The starting design is a nanobody modelled against a SpoVT-AbrB domain-containing protein from Spirochaetota. It meets the target with all three CDR loops and part of its framework. Every pose and binding effect described here is computed from structural models, and none is measured.

Target sequence: MELSIIEIGNSKGIRIPKPILEQCNIKDNVTLSVENNSIVIKPIEKRGFSNTFENIPNMSDLDIQLMLRNVDITTLAISLAGANEDIKNKIFKNLSRNAYEMIVQRVKNIEENDAKNILIEMNRAKLLKVMD

Starting nanobody: QVQLAESGGGLVQAGGSLRLSCAASGRTDDINVMGWFRQAPGKERDFVAGINLDNGGPYYADSVKGRFTITRDNYKNTLYLQMDSLKPEDTAVYYCKGFNEEYYNDPDYNVWGQGTLVTVSS

Predicted structure:
Amino acid sequence: MELSIIEIGNSKGIRIPKPILEQCNIKDNVTLSVENNSIVIKPIEKRGFSNTFENIPNMSDLDIQLMLRNVDITTLAISLAGANEDIKNKIFKNLSRNAYEMIVQRVKNIEENDAKNILIEMNRAKLLKVMD
Amino acid sequence: QVQLAESGGGLVQAGGSLRLSCAASGRTDDINVMGWFRQAPGKERDFVAGINLDNGGPYYADSVKGRFTITRDNYKNTLYLQMDSLKPEDTAVYYCKGFNEEYYNDPDYNVWGQGTLVTVSS
């Protein structure tokens, strides 16, 4: 299969056909490397990591971004209620400003709820399950 | 309306066991999450254990993991808390709570029981 190079500002691109993306299980992001004078594009592999909420600061930014793509904003916000600053900072550095602002407000609302602890535990379990 | 009634509290020696019950009655379809909370004198009410009645749990506070077991009897609409290896710091009024996870801020979908006292002597 031949593909044409296209202009994207000061760089170049290619349009990858959907069947090839599906065959390689490529969705939103890829890794790119150079091997033997060839460009190699690979899907982002889900890495093995500890399946605990407390391990979030030790995860790579890429793994965090994969997790965040597959969870709704309410689940994320409830999960962050009562979390220590290392966990919150790791998540926040991987969010857009709009997502950050929505999450901060929702965390405040959850912290006032008298059932917050069970809500937090339920939603942290949902968040961690996304990383399966 | 949903009503929750706790029972099974009492005095027990350290290292002993108790089983708390929470019977739910009325419009029980309005709630899908139940749990246990406790309040020691002069302290805030703390989470102990919870369960999603539809599909999930159990969930435990770290202080009780491995010692407490939450279960339910769907046939009797009853939530249980088996408390083993009890310590004096477990002394508290234990409350059952029910709510709907979709309406967790709506008072019409949130209910507390009256509480049952657990005293653990050293």
């Amino acid at each position: 299969m031949e593909l044409s190079i296209i202009e994207i500002g000061n760089s170049k691109g290619i349009r990858i056909p959907k069947p090839i993306l599906e065959q390689c299980n490529i969705k939103d992001n890829v890794t790119l490397s150079v091997e033997n004078n060839s460009i190699v594009i690979k899907p982002i592999e889900k890495r093995g990591f500890s399946n605990t909420f407390e391990n979030i600061p030790n995860m790579s930014d890429l793994d965090i971004q994969l997790m965040l793509r597959n969870v709704d904003i309410t689940t994320l916000a409830i999960s962050l209620a009562g979390a220590n600053e290392d966990i919150k900072n790791k998540i926040f550095k991987n969010l857009s400003r709009n997502a950050y602002e929505m999450i901060v407000q929702r965390v405040k609302n959850i912290e006032e709820n008298d059932a917050k602890n069970i809500l937090i535990e339920m939603n942290r379990a949902k968040l961690l399950k996304v990383m399966d | 309306q949903v009503q929750l009634a706790e029972s099974g509290g009492g005095l027990v020696q350290a290292g002993g066991s108790l089983r708390l019950s929470c019977a739910a009655s009325g419009r029980t379809d309005d709630i899908n999450v139940m749990g246990w909370f406790r309040q020691a004198p002069g302290k805030e009410r703390d989470f102990v254990a919870g369960i999603n009645l539809d599909n999930g749990g159990p969930y435990y506070a770290d202080s009780v993991k491995g010692r407490f077991t939450i279960t339910r009897d769907n046939y009797k609409n009853t939530l249980y808390l088996q408390m083993d290896s009890l310590k004096p710091e477990d002394t508290a009024v234990y409350y059952c709570k029910g709510f709907n996870e979709e309406y967790y801020n709506d008072p019409d979908y949130n209910v507390w029981g009256q509480g049952t006292l657990v005293t653990v002597s050293s």

Numbering runs sequentially along each chain, without an antibody scheme, and target residues are always marked as such.

CDR3 makes many of the contacts. Phe99 rests against target Ala115, Ile118 and Leu119, and Tyr104 against target Ile110 and Leu119. Lys97 and Glu101 form salt bridges with target Asp114 and Lys126, respectively. Each variant is compared with the baseline, the best design up to that point.

## Positions 105 and 110

What happens when CDR3 takes Asn105 to His and Asn110 to Trp?

Prediction: Computed binding goes down. Asn105 hydrogen-bonds to target Asn113 in the baseline, and Asn110 grazes target Asp114. The variant has no reliable pose, so crowding by the larger rings is only a guess.

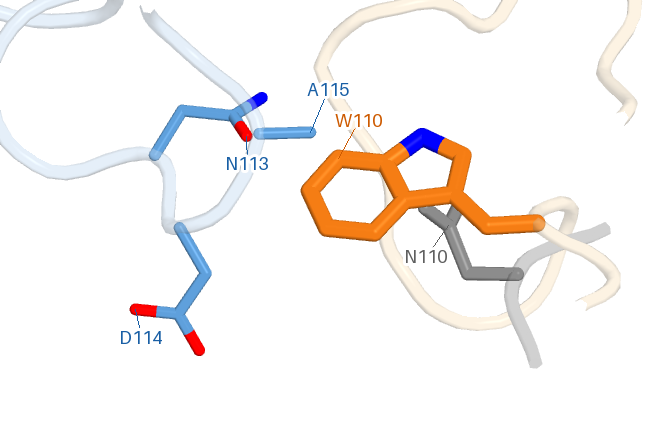
Asn110 to Trp near target Asn113 and Asp114, with the old side chain gray, the new one orange and target residues blue. Each close-up shows one of several predicted models, with close polar atoms joined by dashes; only those that persist from model to model count as bonds in the text.

## Positions 59 and 104

How does Tyr59 to Pro in CDR2 fare alongside Tyr104 to Phe in CDR3?

Prediction: The pair is expected to hurt. Tyr59 normally lies against target Glu121 and Met122, while Tyr104 supplies hydrophobic contact and a backbone hydrogen bond to target Asn113. The variant cannot be placed with confidence, and either edit could be responsible.

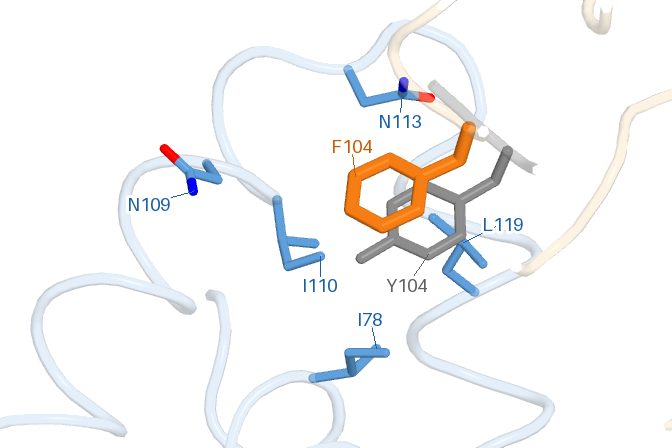
Tyr104 to Phe among target Ile78, Ile110, Asn113 and Leu119.

## Position 99

What does Phe99 to Asn do on its own?

Prediction: It brings a large predicted gain and becomes the baseline. In place of the ring's hydrophobic contacts, Asn99 hydrogen-bonds to target Asp114 and the backbone of target Ile118, and touches target Asn117. A small amide plausibly suits the polar groups around this target loop.

The pose shifts too. Framework residues engage target Lys116: Phe37 by packing, Glu44 by a salt bridge and Arg45 through its backbone. Phe47 leaves target Asn117 and Ile118.

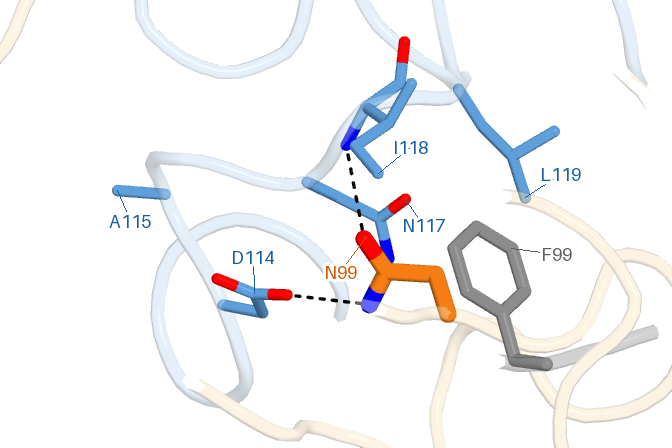
Phe99 to Asn beside target Asp114, Asn117, Ile118 and Leu119.

## Positions 98 and 99

What about Gly98 to Leu with Asn99 to Pro?

Prediction: Computed binding drops sharply, and no dependable pose emerges. Gly98 only brushes target Ile118 in the baseline. Proline lacks the hydrogen-bonding amide of Asn99, and both edits restrict the backbone, which may distort CDR3.

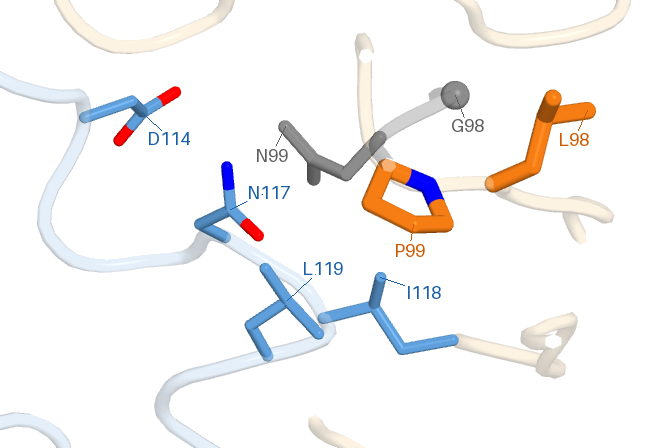
Gly98 to Leu and Asn99 to Pro near target Asp114, Asn117 and Ile118.

## Positions 34 and 51

How does the design respond to Met34 to Ala in CDR1 and Ile51 to Tyr in CDR2?

Prediction: The combination is predicted to be very damaging, leaving the pose uncertain. The original residues make only glancing contact with target Ile118 and Met122, respectively, which explains little. Both positions usually face a nanobody's core, so the fold may suffer.

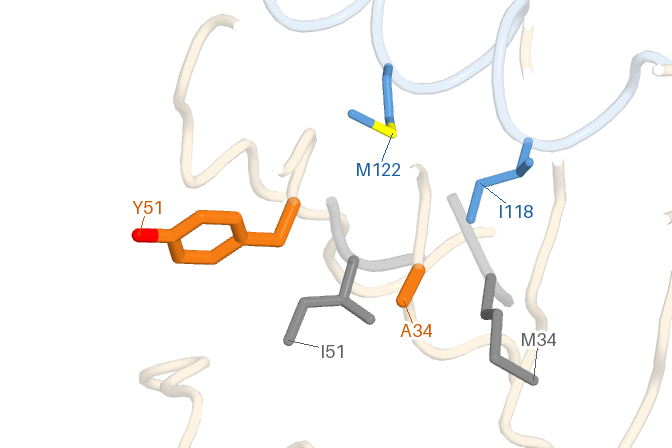
Met34 to Ala and Ile51 to Tyr, with target Ile118 and Met122.

## Positions 99 and 103

What follows from Asn99 to Phe plus Tyr103 to Asn?

Prediction: This variant is far inferior by the score and lacks a trustworthy pose. Tyr103 has no consistent target contact to lose. Removing the hydrogen-bonding side chain at 99 is the likelier cause, though the pairing cannot establish that.

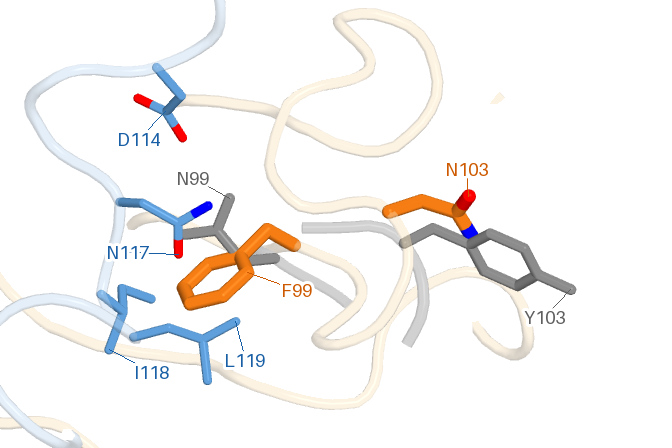
Asn99 to Phe and Tyr103 to Asn, laid onto the baseline pose near target Asp114 and Ile118.

## Position 104

What is the effect of Tyr104 to Phe alone?

Prediction: It causes a large predicted loss, with no settled pose. In this baseline, Tyr104 nestles among target Thr74, Ile78, Ile110 and Leu119, and its backbone bonds to target Asn113 and Asn117. Only the hydroxyl is removed, and these contacts do not explain why it matters so much.

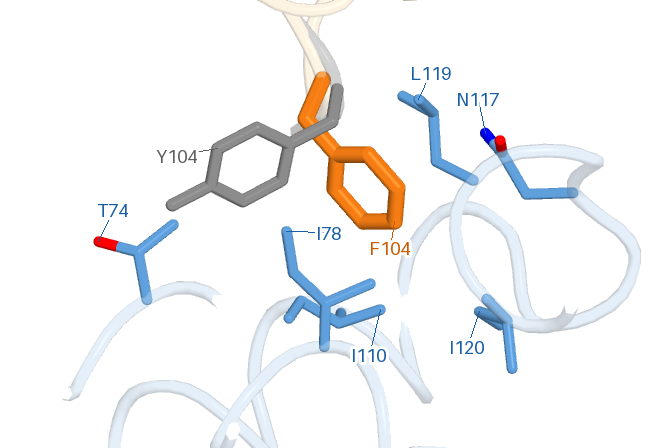
Tyr104 to Phe among target Thr74, Ile78, Ile110 and Leu119.

## Positions 51 and 104

Where do Ile51 to Leu and Tyr104 to Asn leave the design?

Prediction: Computed binding falls. Leu51 skims target Met122 just as isoleucine does. Asn104 retains contact with target Leu119 and the backbone bond to target Asn117, but loses target Thr74, Ile78, Ile110 and Asn113. It is probably too short and polar to cover this largely hydrophobic patch.

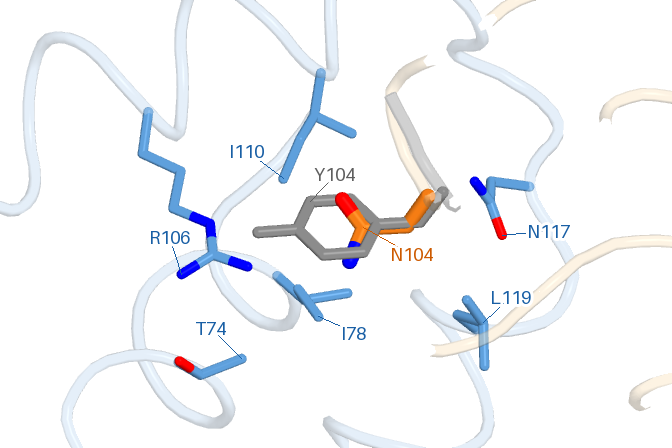
Tyr104 to Asn, with target Thr74, Ile78, Ile110, Asn117 and Leu119.

## Positions 99 and 104

How do Asn99 to Ser and Tyr104 to Leu perform together?

Prediction: They are expected to hurt badly, and the model finds no convincing pose. Serine may not reach the hydrogen-bond partners of Asn99, while leucine offers the target's hydrophobic patch less surface than tyrosine. The two effects cannot be separated.

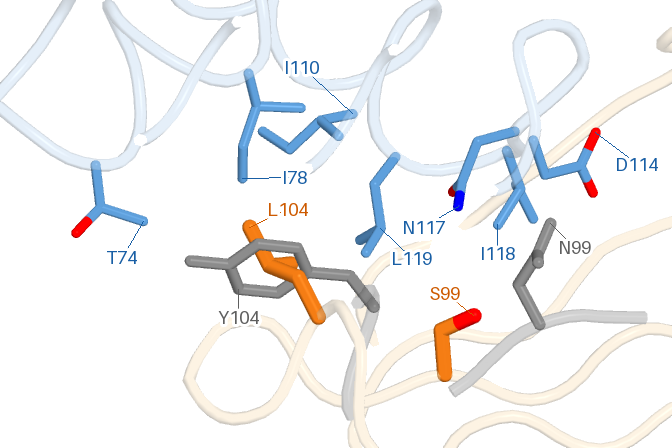
Asn99 to Ser and Tyr104 to Leu near target Ile110, Asp114, Ile118 and Leu119.

## Threonine at 99

What changes with Asn99 to Thr?

Prediction: The result is a predicted loss. Thr99 leans on target Ile118 and Leu119 without asparagine's hydrogen bonds. The salt bridges from Glu44 to target Lys116 and from Lys97 to target Asp114 also vanish, despite new packing farther along the target helix. Polarity alone seems insufficient, so the amide's reach and geometry probably matter.

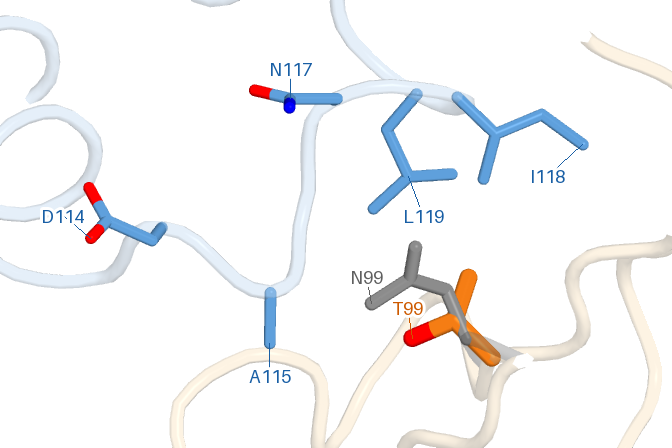
Asn99 to Thr beside target Asp114, Ile118 and Leu119.

## Positions 97 and 104

What comes of Lys97 to Arg and Tyr104 to Trp in CDR3?

Prediction: The variant is inferior by the score. Arg97 preserves lysine's contacts, including the salt bridge to target Asp114. Trp104 reaches target Ile120 but loses target Thr74 and both backbone hydrogen bonds, while Asn110 lets go of target Asp114. The bigger ring may unseat the loop, although arginine could contribute.

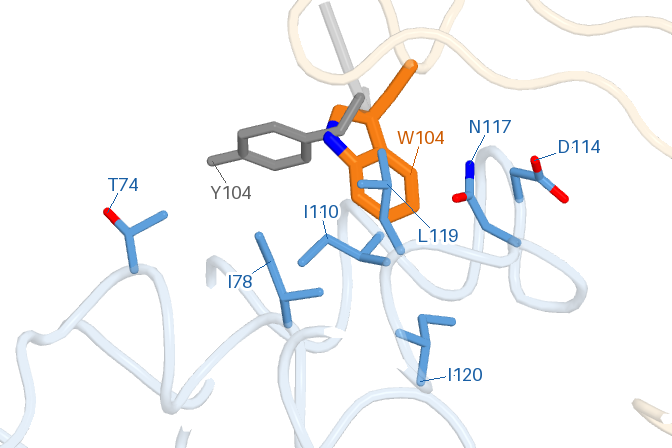
Tyr104 to Trp among target Thr74, Ile78, Ile110, Leu119 and Ile120.

## Positions 59 and 101

What do Tyr59 to Thr in CDR2 and Glu101 to Ser in CDR3 do?

Prediction: Computed binding goes up, and both edits enter the baseline. Thr59 keeps target Met122 but gives up target Ala125, and Ser101 touches target Leu119 as glutamate did. Tyr104 loses its backbone bond to target Asn113. These contacts do not account for the gain, though removing a charge beside a leucine might contribute.

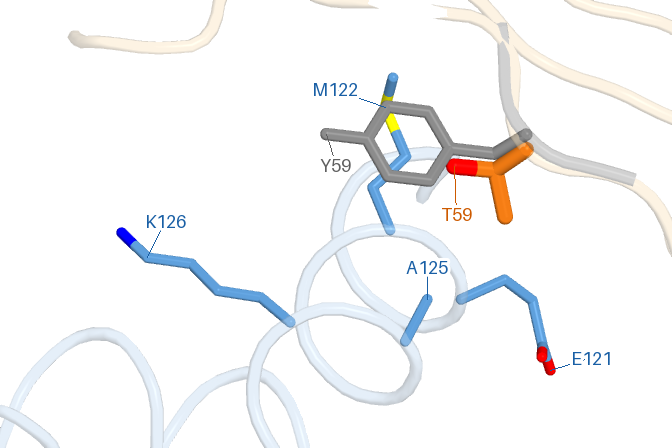
Tyr59 to Thr near target Glu121, Met122 and Ala125.

## Phenylalanine at 99

How does this baseline take Asn99 to Phe alone?

Prediction: The edit is predicted to be severely damaging. The ring returns to target Ala115, Ile118 and Leu119, and the side-chain hydrogen bonds disappear. As the pose shifts, Phe37 and Arg45 lose target Lys116. This supports the inference that Asn99 helps set how the whole nanobody sits.

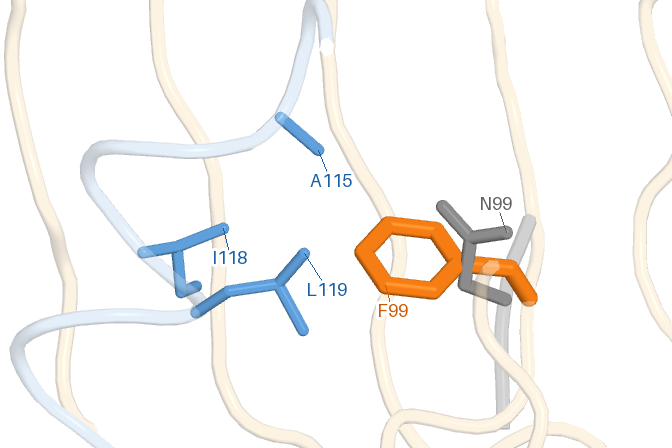
Asn99 to Phe near target Ala115, Ile118 and Leu119, with the old binder laid onto the new pose.

## Position 110

What does Asn110 to Ala do in CDR3?

Prediction: Computed binding goes down steeply, and the pose becomes unreliable. Asn110 rests against target Asp114 and hydrogen-bonds to it. Alanine's methyl group cannot donate such a bond, which suggests the target's carboxylate needs a polar partner here.

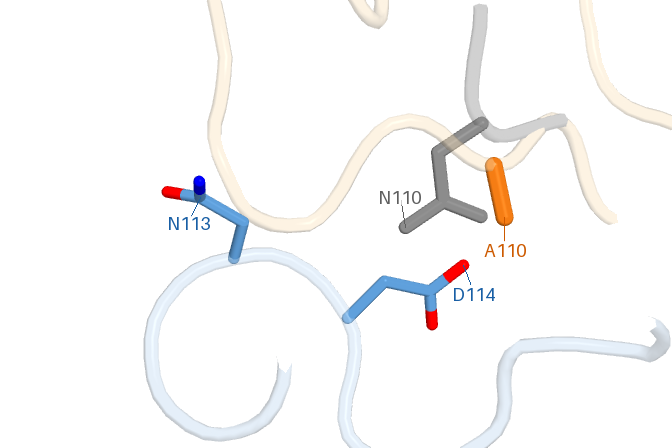
Asn110 to Ala, laid onto the baseline pose beside target Asn113 and Asp114.

## Positions 30 and 110

What happens with Asp30 to Ile in CDR1 and Asn110 to Ser?

Prediction: The pair is predicted to be advantageous and is carried forward. Ser110 maintains the hydrogen bond to target Asp114 with less bulk, and Pro107 gains contact with target Asn113. Position 30 has no persistent target contact before or after. Serine offers the more visible explanation, but neither edit is tested alone.

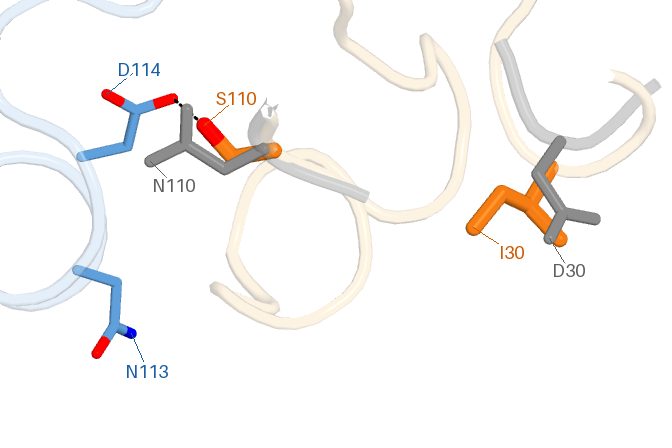
Asp30 to Ile and Asn110 to Ser, with target Asn113 and Asp114.

## Positions 104 and 105

How does Tyr104 to Leu fare with Asn105 to Lys?

Prediction: Together they give a large predicted loss. Leu104 still touches target Ile78 and Ile110 but loses target Thr74, Asn117 and Leu119. The backbone bond from position 105 to target Asn113 goes, as does the Pro107 contact. This stretch of CDR3 appears to loosen its hold.

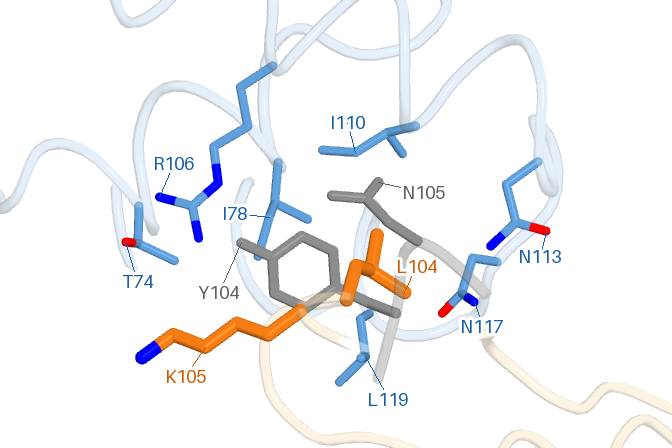
Tyr104 to Leu and Asn105 to Lys near target Ile78, Ile110, Asn113 and Leu119.

## Positions 34 and 101

What is the outcome of Met34 to Val and Ser101 to Asp?

Prediction: Both together are expected to hurt greatly, and no credible pose results. Met34 has little direct contact, merely grazing target Ile118, while Ser101 sits against target Leu119. A charge beside that leucine or a disturbed nanobody core could be the cause.

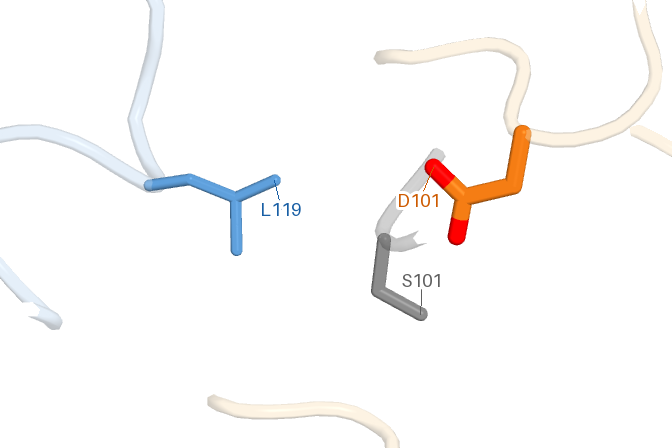
Ser101 to Asp, laid onto the baseline pose beside target Leu119.

## What the predictions favor

The best design carries Asp30 to Ile, Tyr59 to Thr, Phe99 to Asn, Glu101 to Ser and Asn110 to Ser. It is far superior to the start by the score, with a confidently modelled interface.

Final nanobody: QVQLAESGGGLVQAGGSLRLSCAASGRTDIINVMGWFRQAPGKERDFVAGINLDNGGPTYADSVKGRFTITRDNYKNTLYLQMDSLKPEDTAVYYCKGNNSEYYNDPDYSVWGQGTLVTVSS

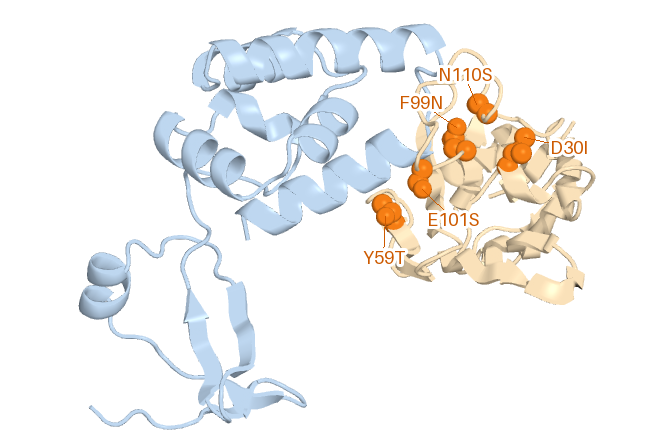
The final complex, with the target pale blue, the binder pale orange and side chains that differ from the start as orange spheres.

The predictions favor polar partners for the target loop around Asp114 and Lys116. Asn99 has the strongest support, outperforming both phenylalanine and threonine. Position 110 appears to need a small hydrogen-bond donor, serine or asparagine. Lys97 and framework Glu44 supply complementary charges.

On the target's helices, the models prefer Tyr104 over the patch formed by target Thr74, Ile78, Ile110 and Leu119, with Val33 and Phe37 against target Ile118. Small, neutral Thr59 and Ser101 are favored as a pair beside target Met122 and Leu119.

The predictions argue against replacing Asn99 or Tyr104, even with close relatives, and against alanine at 110. With less certainty, since these edits come only in pairs, they also discourage aspartate at 101, proline at 59 and changes to Met34, Ile51 or Asn105.